Researcher: The target is a bacterial immunity protein: MDFKRAIAVALENAKELLPGAKEFTLEGAIIADSNYEITLSYYLTGANPLELPDENGPGSNLFKLAKIMGTRKEYKIFIVGKTHFEFKGFKAYKEK

The starting antibody Fv, numbered sequentially along its heavy (H:) and light (L:) chains, is: VH: QVQLQESGPGLVAPSQSLSITCTVSGFSLTDYTVNWVRQPPGKGLEWLGMIDLLDSTEYNSALKSRLSISKDNSKSQVFLKMNSLHTDDTARYYCARGFFNPMGYWGQGTTVTVSS VL: DIVLTQSPASLSASVGETVTITCRASGNIDNVLAWYQQKQGKSPQLLVYYASTLKDGVPSRFSGSGSGTQYSLKINSLQPDDFGSYYCQHASLISTFGGGTKLEIK

Computed backbone of the complex, before any changes:
Amino acid sequence: MDFKRAIAVALENAKELLPGAKEFTLEGAIIADSNYEITLSYYLTGANPLELPDENGPGSNLFKLAKIMGTRKEYKIFIVGKTHFEFKGFKAYKEK
Amino acid sequence: QVQLQESGPGLVAPSQSLSITCTVSGFSLTDYTVNWVRQPPGKGLEWLGMIDLLDSTEYNSALKSRLSISKDNSKSQVFLKMNSLHTDDTARYYCARGFFNPMGYWGQGTTVTVSS
Amino acid sequence: DIVLTQSPASLSASVGETVTITCRASGNIDNVLAWYQQKQGKSPQLLVYYASTLKDGVPSRFSGSGSGTQYSLKINSLQPDDFGSYYCQHASLISTFGGGTKLEIK
């Protein structure tokens, strides 16, 4: 088993596929069904510039401020083959 | 834009050591793996080794006792050292950027001749 | 370590012909295979990765196929610019290249 190699593959691909993301942090690494599943968290820099500044519903000023600050932490599970360390993609992180 | 440029000694005597520098631009060595590949005159490509974004190295198993790869992230430089040179080590030496599988960006290569 | 055997080692063909180059792996590589083109005096250029995915900008007359241990690169309607050498490559913990195929104009 070579988790360090799988983590390197996941990070390299994450940085290429998510160019606006910063501060990648390793949250977990397991083996499932002949794959490494590498969970990374990261922050998105800036609000999506295509998102409308006006939101629906009450409390929109506080919501707008959070989006303007651009601090959103996301999680994804990156799938790396166990045998050849090939990058297979990523999937949504599901909390338990 | 992504660029890689190799710089080496040109001519080296047998039994000496080879040192080649790959200088990169348009990306950070903390984000990508860099590979070393050589090509003897008129022959095919031979992978030598790599250093990844986490500073881990891997080497061609036939050559690993003579190879050392290191880098300086702040200078955007990757280094190849090969000891105990033979005339068979005469080749064009490339550095190439790739994440595991494709090497999508290559330097122009530098020719090293090992001769008395 | 995986060994890649390319065939043929060389071949001659005319502009407009279709050619196929093969790469056999010593063990299953699960489509983790790339193809490179190298024109004389130039650095290699990536054409295909993951056995069948064309790199952006590569003409569609190039196609990769295969699975398991057997892989092929097909070039339809050869153009003058297609002559040169072709290499397959597999990477996992380490990387290896096939011996190459030299494609010459007839």

Modeller: Every structure here is modelled, and every effect on binding is predicted, not measured.

Researcher: H:T33 hydrogen-bonds to the target's E12, and H:D52 forms a salt bridge with its R5. What does H:T33Q/H:D52Y do to affinity?

Modeller: It lowers predicted affinity sharply, leaving no reliable binding mode. Tyrosine cannot keep the salt bridge, and both replacements are larger, so crowding against the target's helix may contribute.

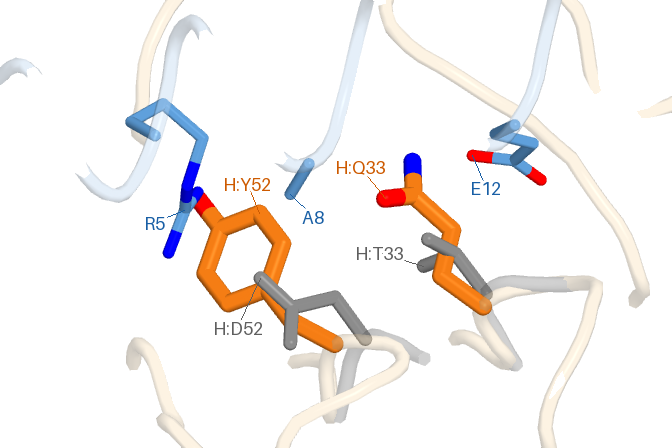
H:T33Q/H:D52Y overlaid on the earlier pose near R5, A8 and E12, with old side chains gray, new ones orange and target residues blue. In every panel, a dashed line is a polar contact in that particular model; the text goes by what most predictions agree on, which may be fewer bonds.

Researcher: H:L53 rests against A8, L11 and E12. L:L93 touches R5 and F85, with a backbone hydrogen bond to R5. How would you rate H:L53P/L:L93P?

Modeller: Strongly negative, most likely. The complex no longer models convincingly. Proline shortens both greasy side chains and constrains the backbone, which could distort either loop.

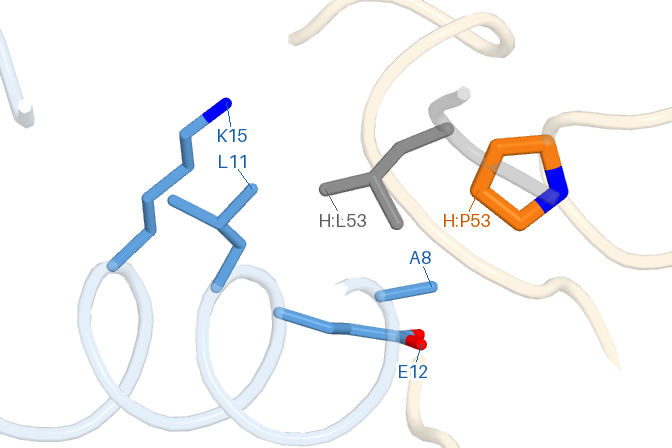
H:L53P beside the target's A8, L11, E12 and K15.

Researcher: H:D52 and H:E58 both pair with R5, while H:F100 covers V9. Could H:D52R/H:E58D/H:F100L boost binding?

Modeller: No, predicted binding falls steeply, with no dependable pose. Arginine probably repels R5, though the shorter acid and the lost ring could also matter.

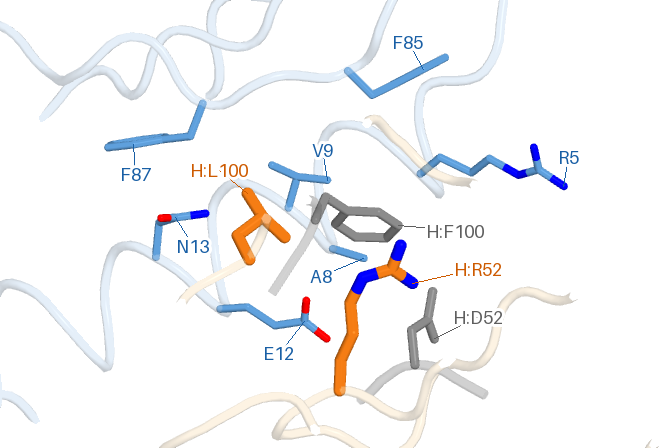
H:D52R and H:F100L amid the target's R5, A8, V9, E12 and F85.

Researcher: H:D31 makes a salt bridge with K15, and L:I29 grazes H84. What happens with H:D31L/L:I29V?

Modeller: Predicted affinity drops heavily, and the docking becomes uncertain. I suspect the lost charge pair, since valine is a mild substitution at a marginal contact.

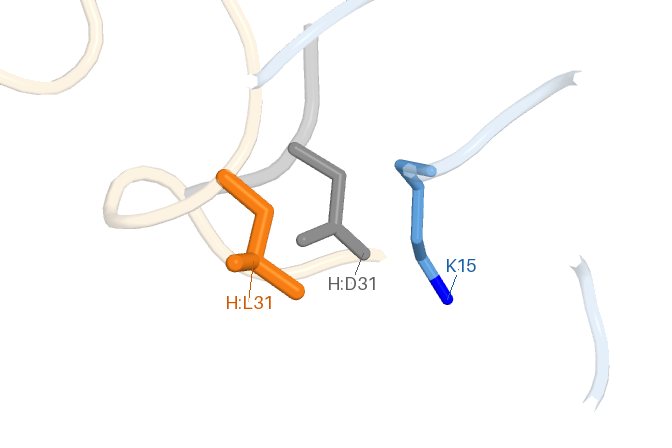
H:D31L next to the target's K15.

Researcher: H:T33 bonds to E12, H:F99 lies across E12, N13 and E16, and L:H90 meets H84. Is H:T33F/H:F99L/L:H90Y positive, negative or null?

Modeller: Null, most likely, so the starting design remains the current lead. H:F33 loses the side-chain hydrogen bond but keeps the backbone one and covers A8, V9 and E12. H:L99 reaches only E16, while L:Y90 adds a hydrogen bond to H84. Gains and losses may cancel, and evidently position 33 can accommodate bulk.

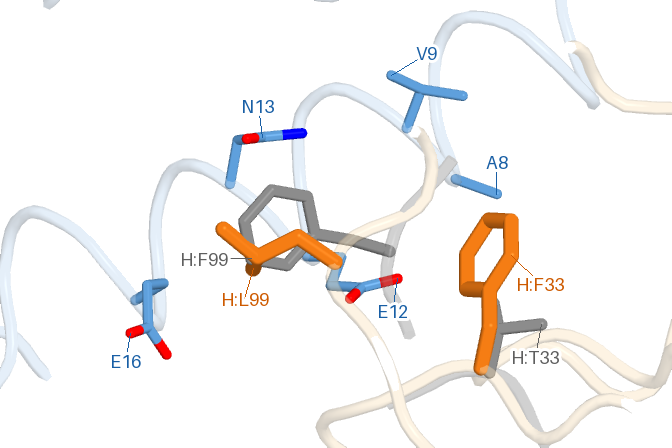
H:T33F and H:F99L along the target's A8, V9, E12, N13 and E16.

Researcher: H:T33 and H:L53 both contact E12, the leucine also meets A8 and L11, and H:E58 pairs with R5. Could H:T33S/H:L53N/H:E58Q strengthen binding?

Modeller: No, it likely weakens binding greatly, and no credible pose emerges. Giving up hydrophobic surface and a salt bridge together may be too costly.

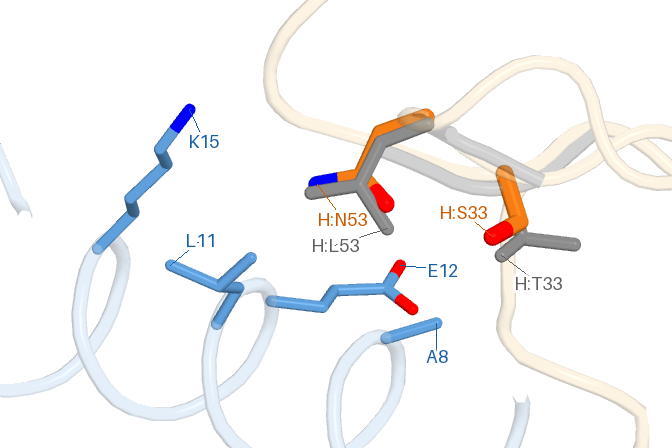
H:T33S and H:L53N overlaid on the earlier pose near A8, L11, E12 and K15.

Researcher: L:N28 has a backbone hydrogen bond to H84, and L:Y50 has no consistent contact. How does L:N28Y/L:Y50F affect affinity?

Modeller: It lowers it in the prediction. L:Y28 keeps that bond, L:F50 only brushes F87, and H:F99 slips off E12. These small shifts don't clearly explain the decline.

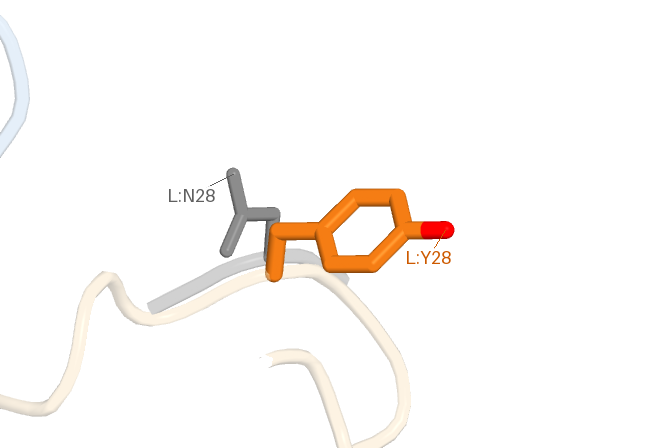
L:N28Y, with no target residue close enough to draw.

Researcher: H:F100 sits on V9, L:I29 skims H84, and L:V32 leans on E86. What is your rating for H:F100D/L:I29Q/L:V32N?

Modeller: Very negative, most likely, with no trustworthy placement. All three swap hydrophobic side chains for polar ones, and aspartate seems a poor partner for V9 on a helix already bearing E12 and E16.

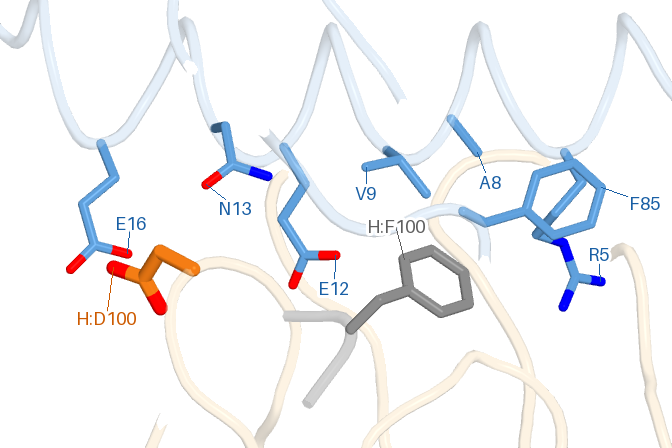
H:F100D overlaid on the earlier pose near V9, E12, N13 and E16.

Researcher: H:Y32 touches E12, H:D52 pairs with R5, and H:S56 just reaches K4 and R5. Could H:Y32R/H:D52Q/H:S56D improve binding?

Modeller: Yes, it likely does, and it becomes the current lead. H:R32 lies along E12, K15 and E16, forming a salt bridge with E16, as H:R97 now does too. H:Q52 trades its salt bridge for contact with A8, while H:D56 pairs with K4 and touches R5. Matching charges at both ends of the helix plausibly helps, though no single change can be credited.

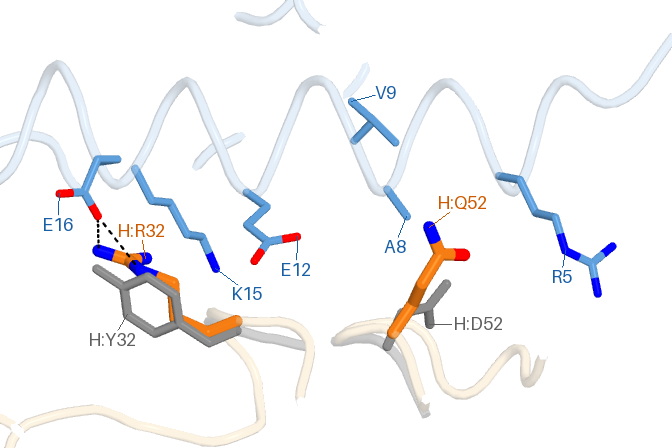
H:Y32R and H:D52Q facing the target's R5, A8, E12, K15 and E16.

Researcher: In that lead, H:E58 still pairs with R5. H:N101 skims the loop from H84 to F87, and L:A91 grazes H84. What does H:E58D/H:N101Q/L:A91G do?

Modeller: It cuts predicted affinity severely, and the pose becomes unreliable. Aspartate has less reach and glycine may loosen its loop, but the cause is unresolved.

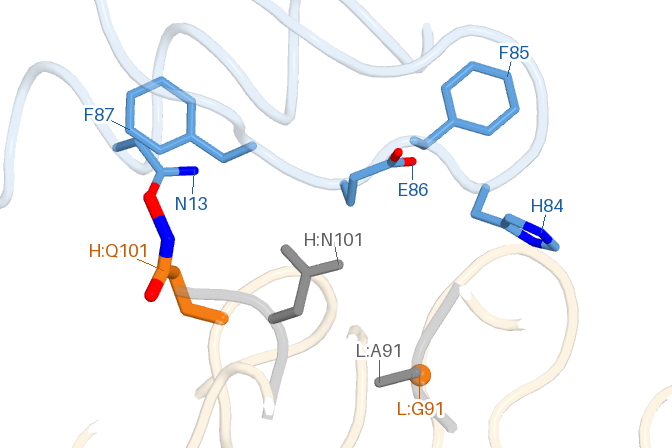
H:N101Q and L:A91G near the target's N13, H84, F85, E86 and F87.

Researcher: How about rating H:L53P/H:E58D, which alters the leucine on A8, L11 and E12 and the glutamate on R5?

Modeller: Strongly negative, most likely. H:D58 keeps the salt bridge but loses its packing against R5, and H:P53 scarcely reaches E12. H:Q52 and H:L54 leave A8, and H:D56 comes off R5, suggesting that CDR-H2 as a whole sits less snugly.

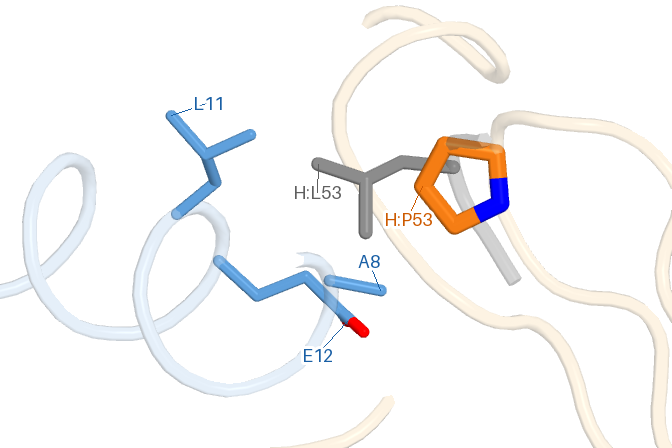
H:L53P beside the target's A8, L11 and E12.

Researcher: H:T33 bonds to E12, H:L54 covers A8, and L:D30 hydrogen-bonds to H84. Could H:T33D/H:L54G/L:D30P tighten binding?

Modeller: No, expected binding is far weaker, without a convincing complex. Aspartate may repel E12, while glycine and proline remove side chains that were making contacts.

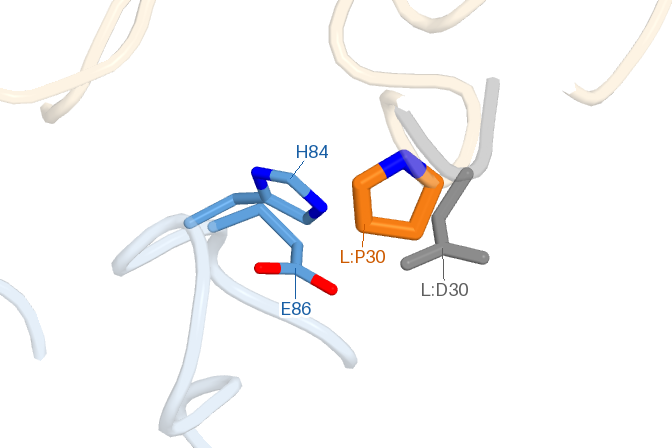
L:D30P overlaid on the earlier pose near H84 and E86.

Researcher: H:T30 has a backbone hydrogen bond to K15, and L:Y50 now bonds to the backbone of F87. What does H:T30I/L:Y50W do to affinity?

Modeller: Nothing meaningful; predicted affinity holds steady and the current lead stays. Both bonds disappear, but L:W50 presses against F87 and H:L54 gains a backbone bond to K4, perhaps compensating.

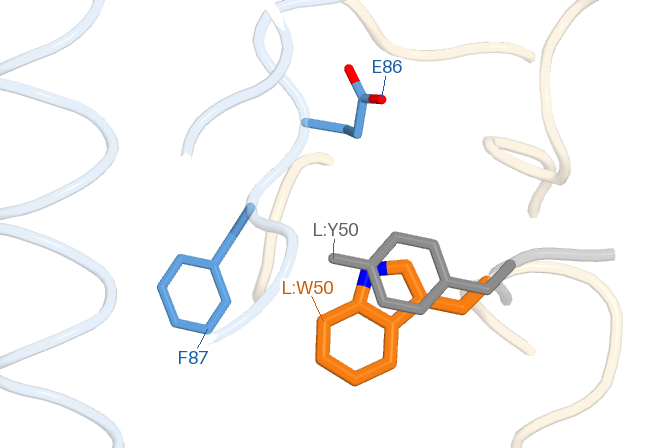
L:Y50W next to the target's E86 and F87.

Researcher: H:P102 has no lasting contact, and L:I29 only brushes H84. How do you rate H:P102A/L:I29V?

Modeller: Positive, most likely, and both carry forward. Neither gains a contact, but H:N101 now bonds to the backbone of F87, while H:L53 leaves L11 and L:S92 loses a bond to H84. Removing proline may let CDR-H3 settle differently. The valine's presence here also points to H:D31L as the problem in their earlier pairing.

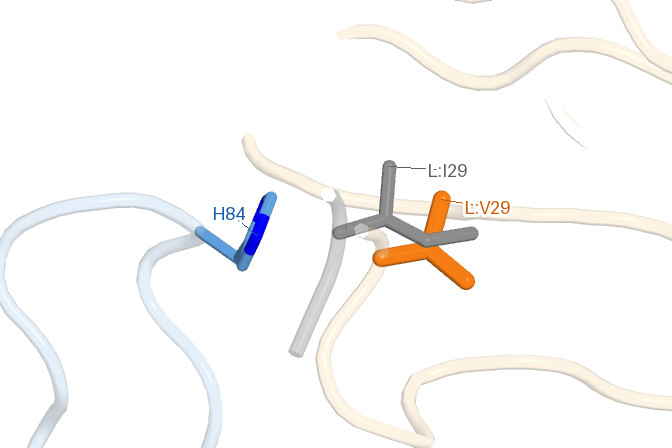
L:I29V near the target's H84.

Researcher: H:L53 now rests on A8 and E12, H:E58 pairs with R5, and H:R97 with E16. Could H:L53E/H:E58D/H:R97K boost binding?

Modeller: No, it likely reduces binding drastically, and the model finds no dependable fit. Glutamate beside E12 probably brings repulsion, and the other two changes may disturb salt bridges despite preserving charge.

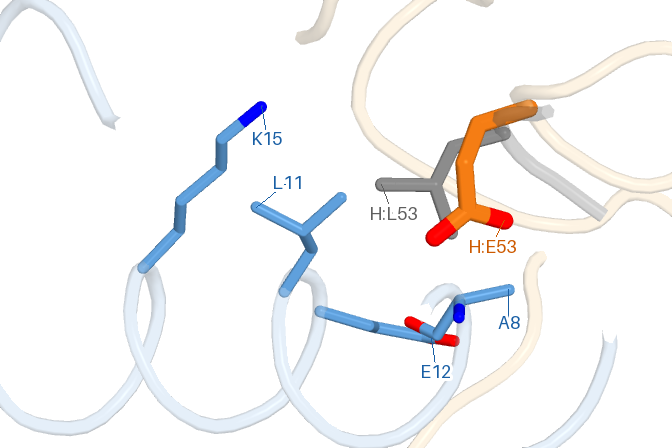
H:L53E facing the target's A8, L11, E12 and K15.

Researcher: H:G98 hardly reaches E12, L:N28 has its backbone bond to H84, and L:V29 grazes H84. What does H:G98Y/L:N28S/L:V29F do to affinity?

Modeller: It raises predicted affinity, making this the current lead. H:Y98 lies against E12 and N13 and hydrogen-bonds to N13, plausibly filling space that glycine left empty. Both light-chain positions lose contact, but L:D30 gains a salt bridge with K88 and H:Q52 bonds to R5's backbone. H:R32 comes off E12 and H:D56 off K4. Credit belongs to the combination.

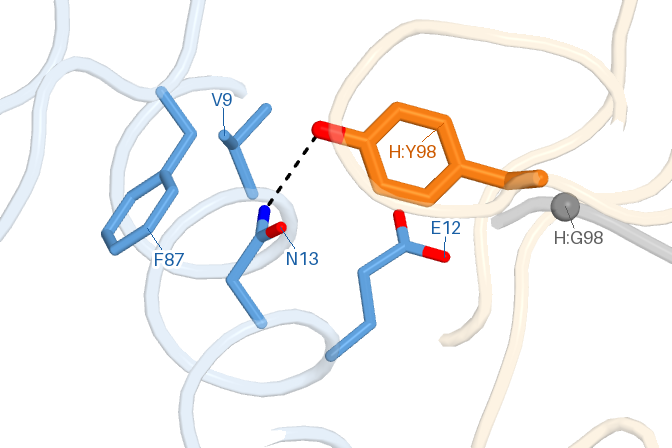
H:G98Y among the target's V9, E12, N13 and F87.

Researcher: Which design is best overall?

Modeller: That one, with a confidently modelled interface and far better predicted binding than the start. It carries H:Y32R/H:D52Q/H:S56D/H:G98Y/H:P102A/L:N28S/L:I29F: VH: QVQLQESGPGLVAPSQSLSITCTVSGFSLTDRTVNWVRQPPGKGLEWLGMIQLLDDTEYNSALKSRLSISKDNSKSQVFLKMNSLHTDDTARYYCARYFFNAMGYWGQGTTVTVSS VL: DIVLTQSPASLSASVGETVTITCRASGSFDNVLAWYQQKQGKSPQLLVYYASTLKDGVPSRFSGSGSGTQYSLKINSLQPDDFGSYYCQHASLISTFGGGTKLEIK

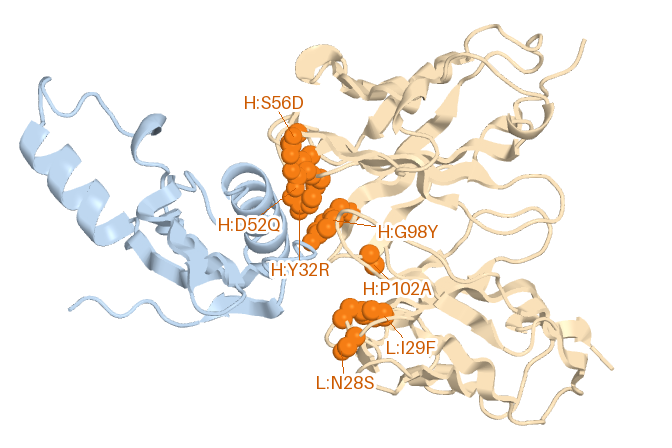
The final complex, with the target pale blue, the binder pale orange and side chains that differ from the start as orange spheres.

Researcher: What does this target want from a binder?

Modeller: The predictions favor matched charges along its helix: acids at H:56 and H:58 for R5, aspartate at H:31 for K15, and arginines at H:32 and H:97 for E16. Between these, they favor leucines at H:53 and H:54 over A8, glutamine at H:52, a hydrogen bond from H:33 to E12, and tyrosine at H:98 against N13, with aromatic H:F99 and H:F100 beside E16.

Around the target's H84 to F87 loop, they favor hydrophobic contact from L:V32 and L:L93, packing on H84 from L:H90 and L:S92, and hydrogen bonds from H:N101 and L:Y50 to F87's backbone, with L:D30 pairing with K88.

They disfavor like charges facing R5 or E12, proline or polar residues at H:53, stripping hydrophobic contacts, and shortening or neutralizing H:E58. Those changes always came with others, so each warning is an inference.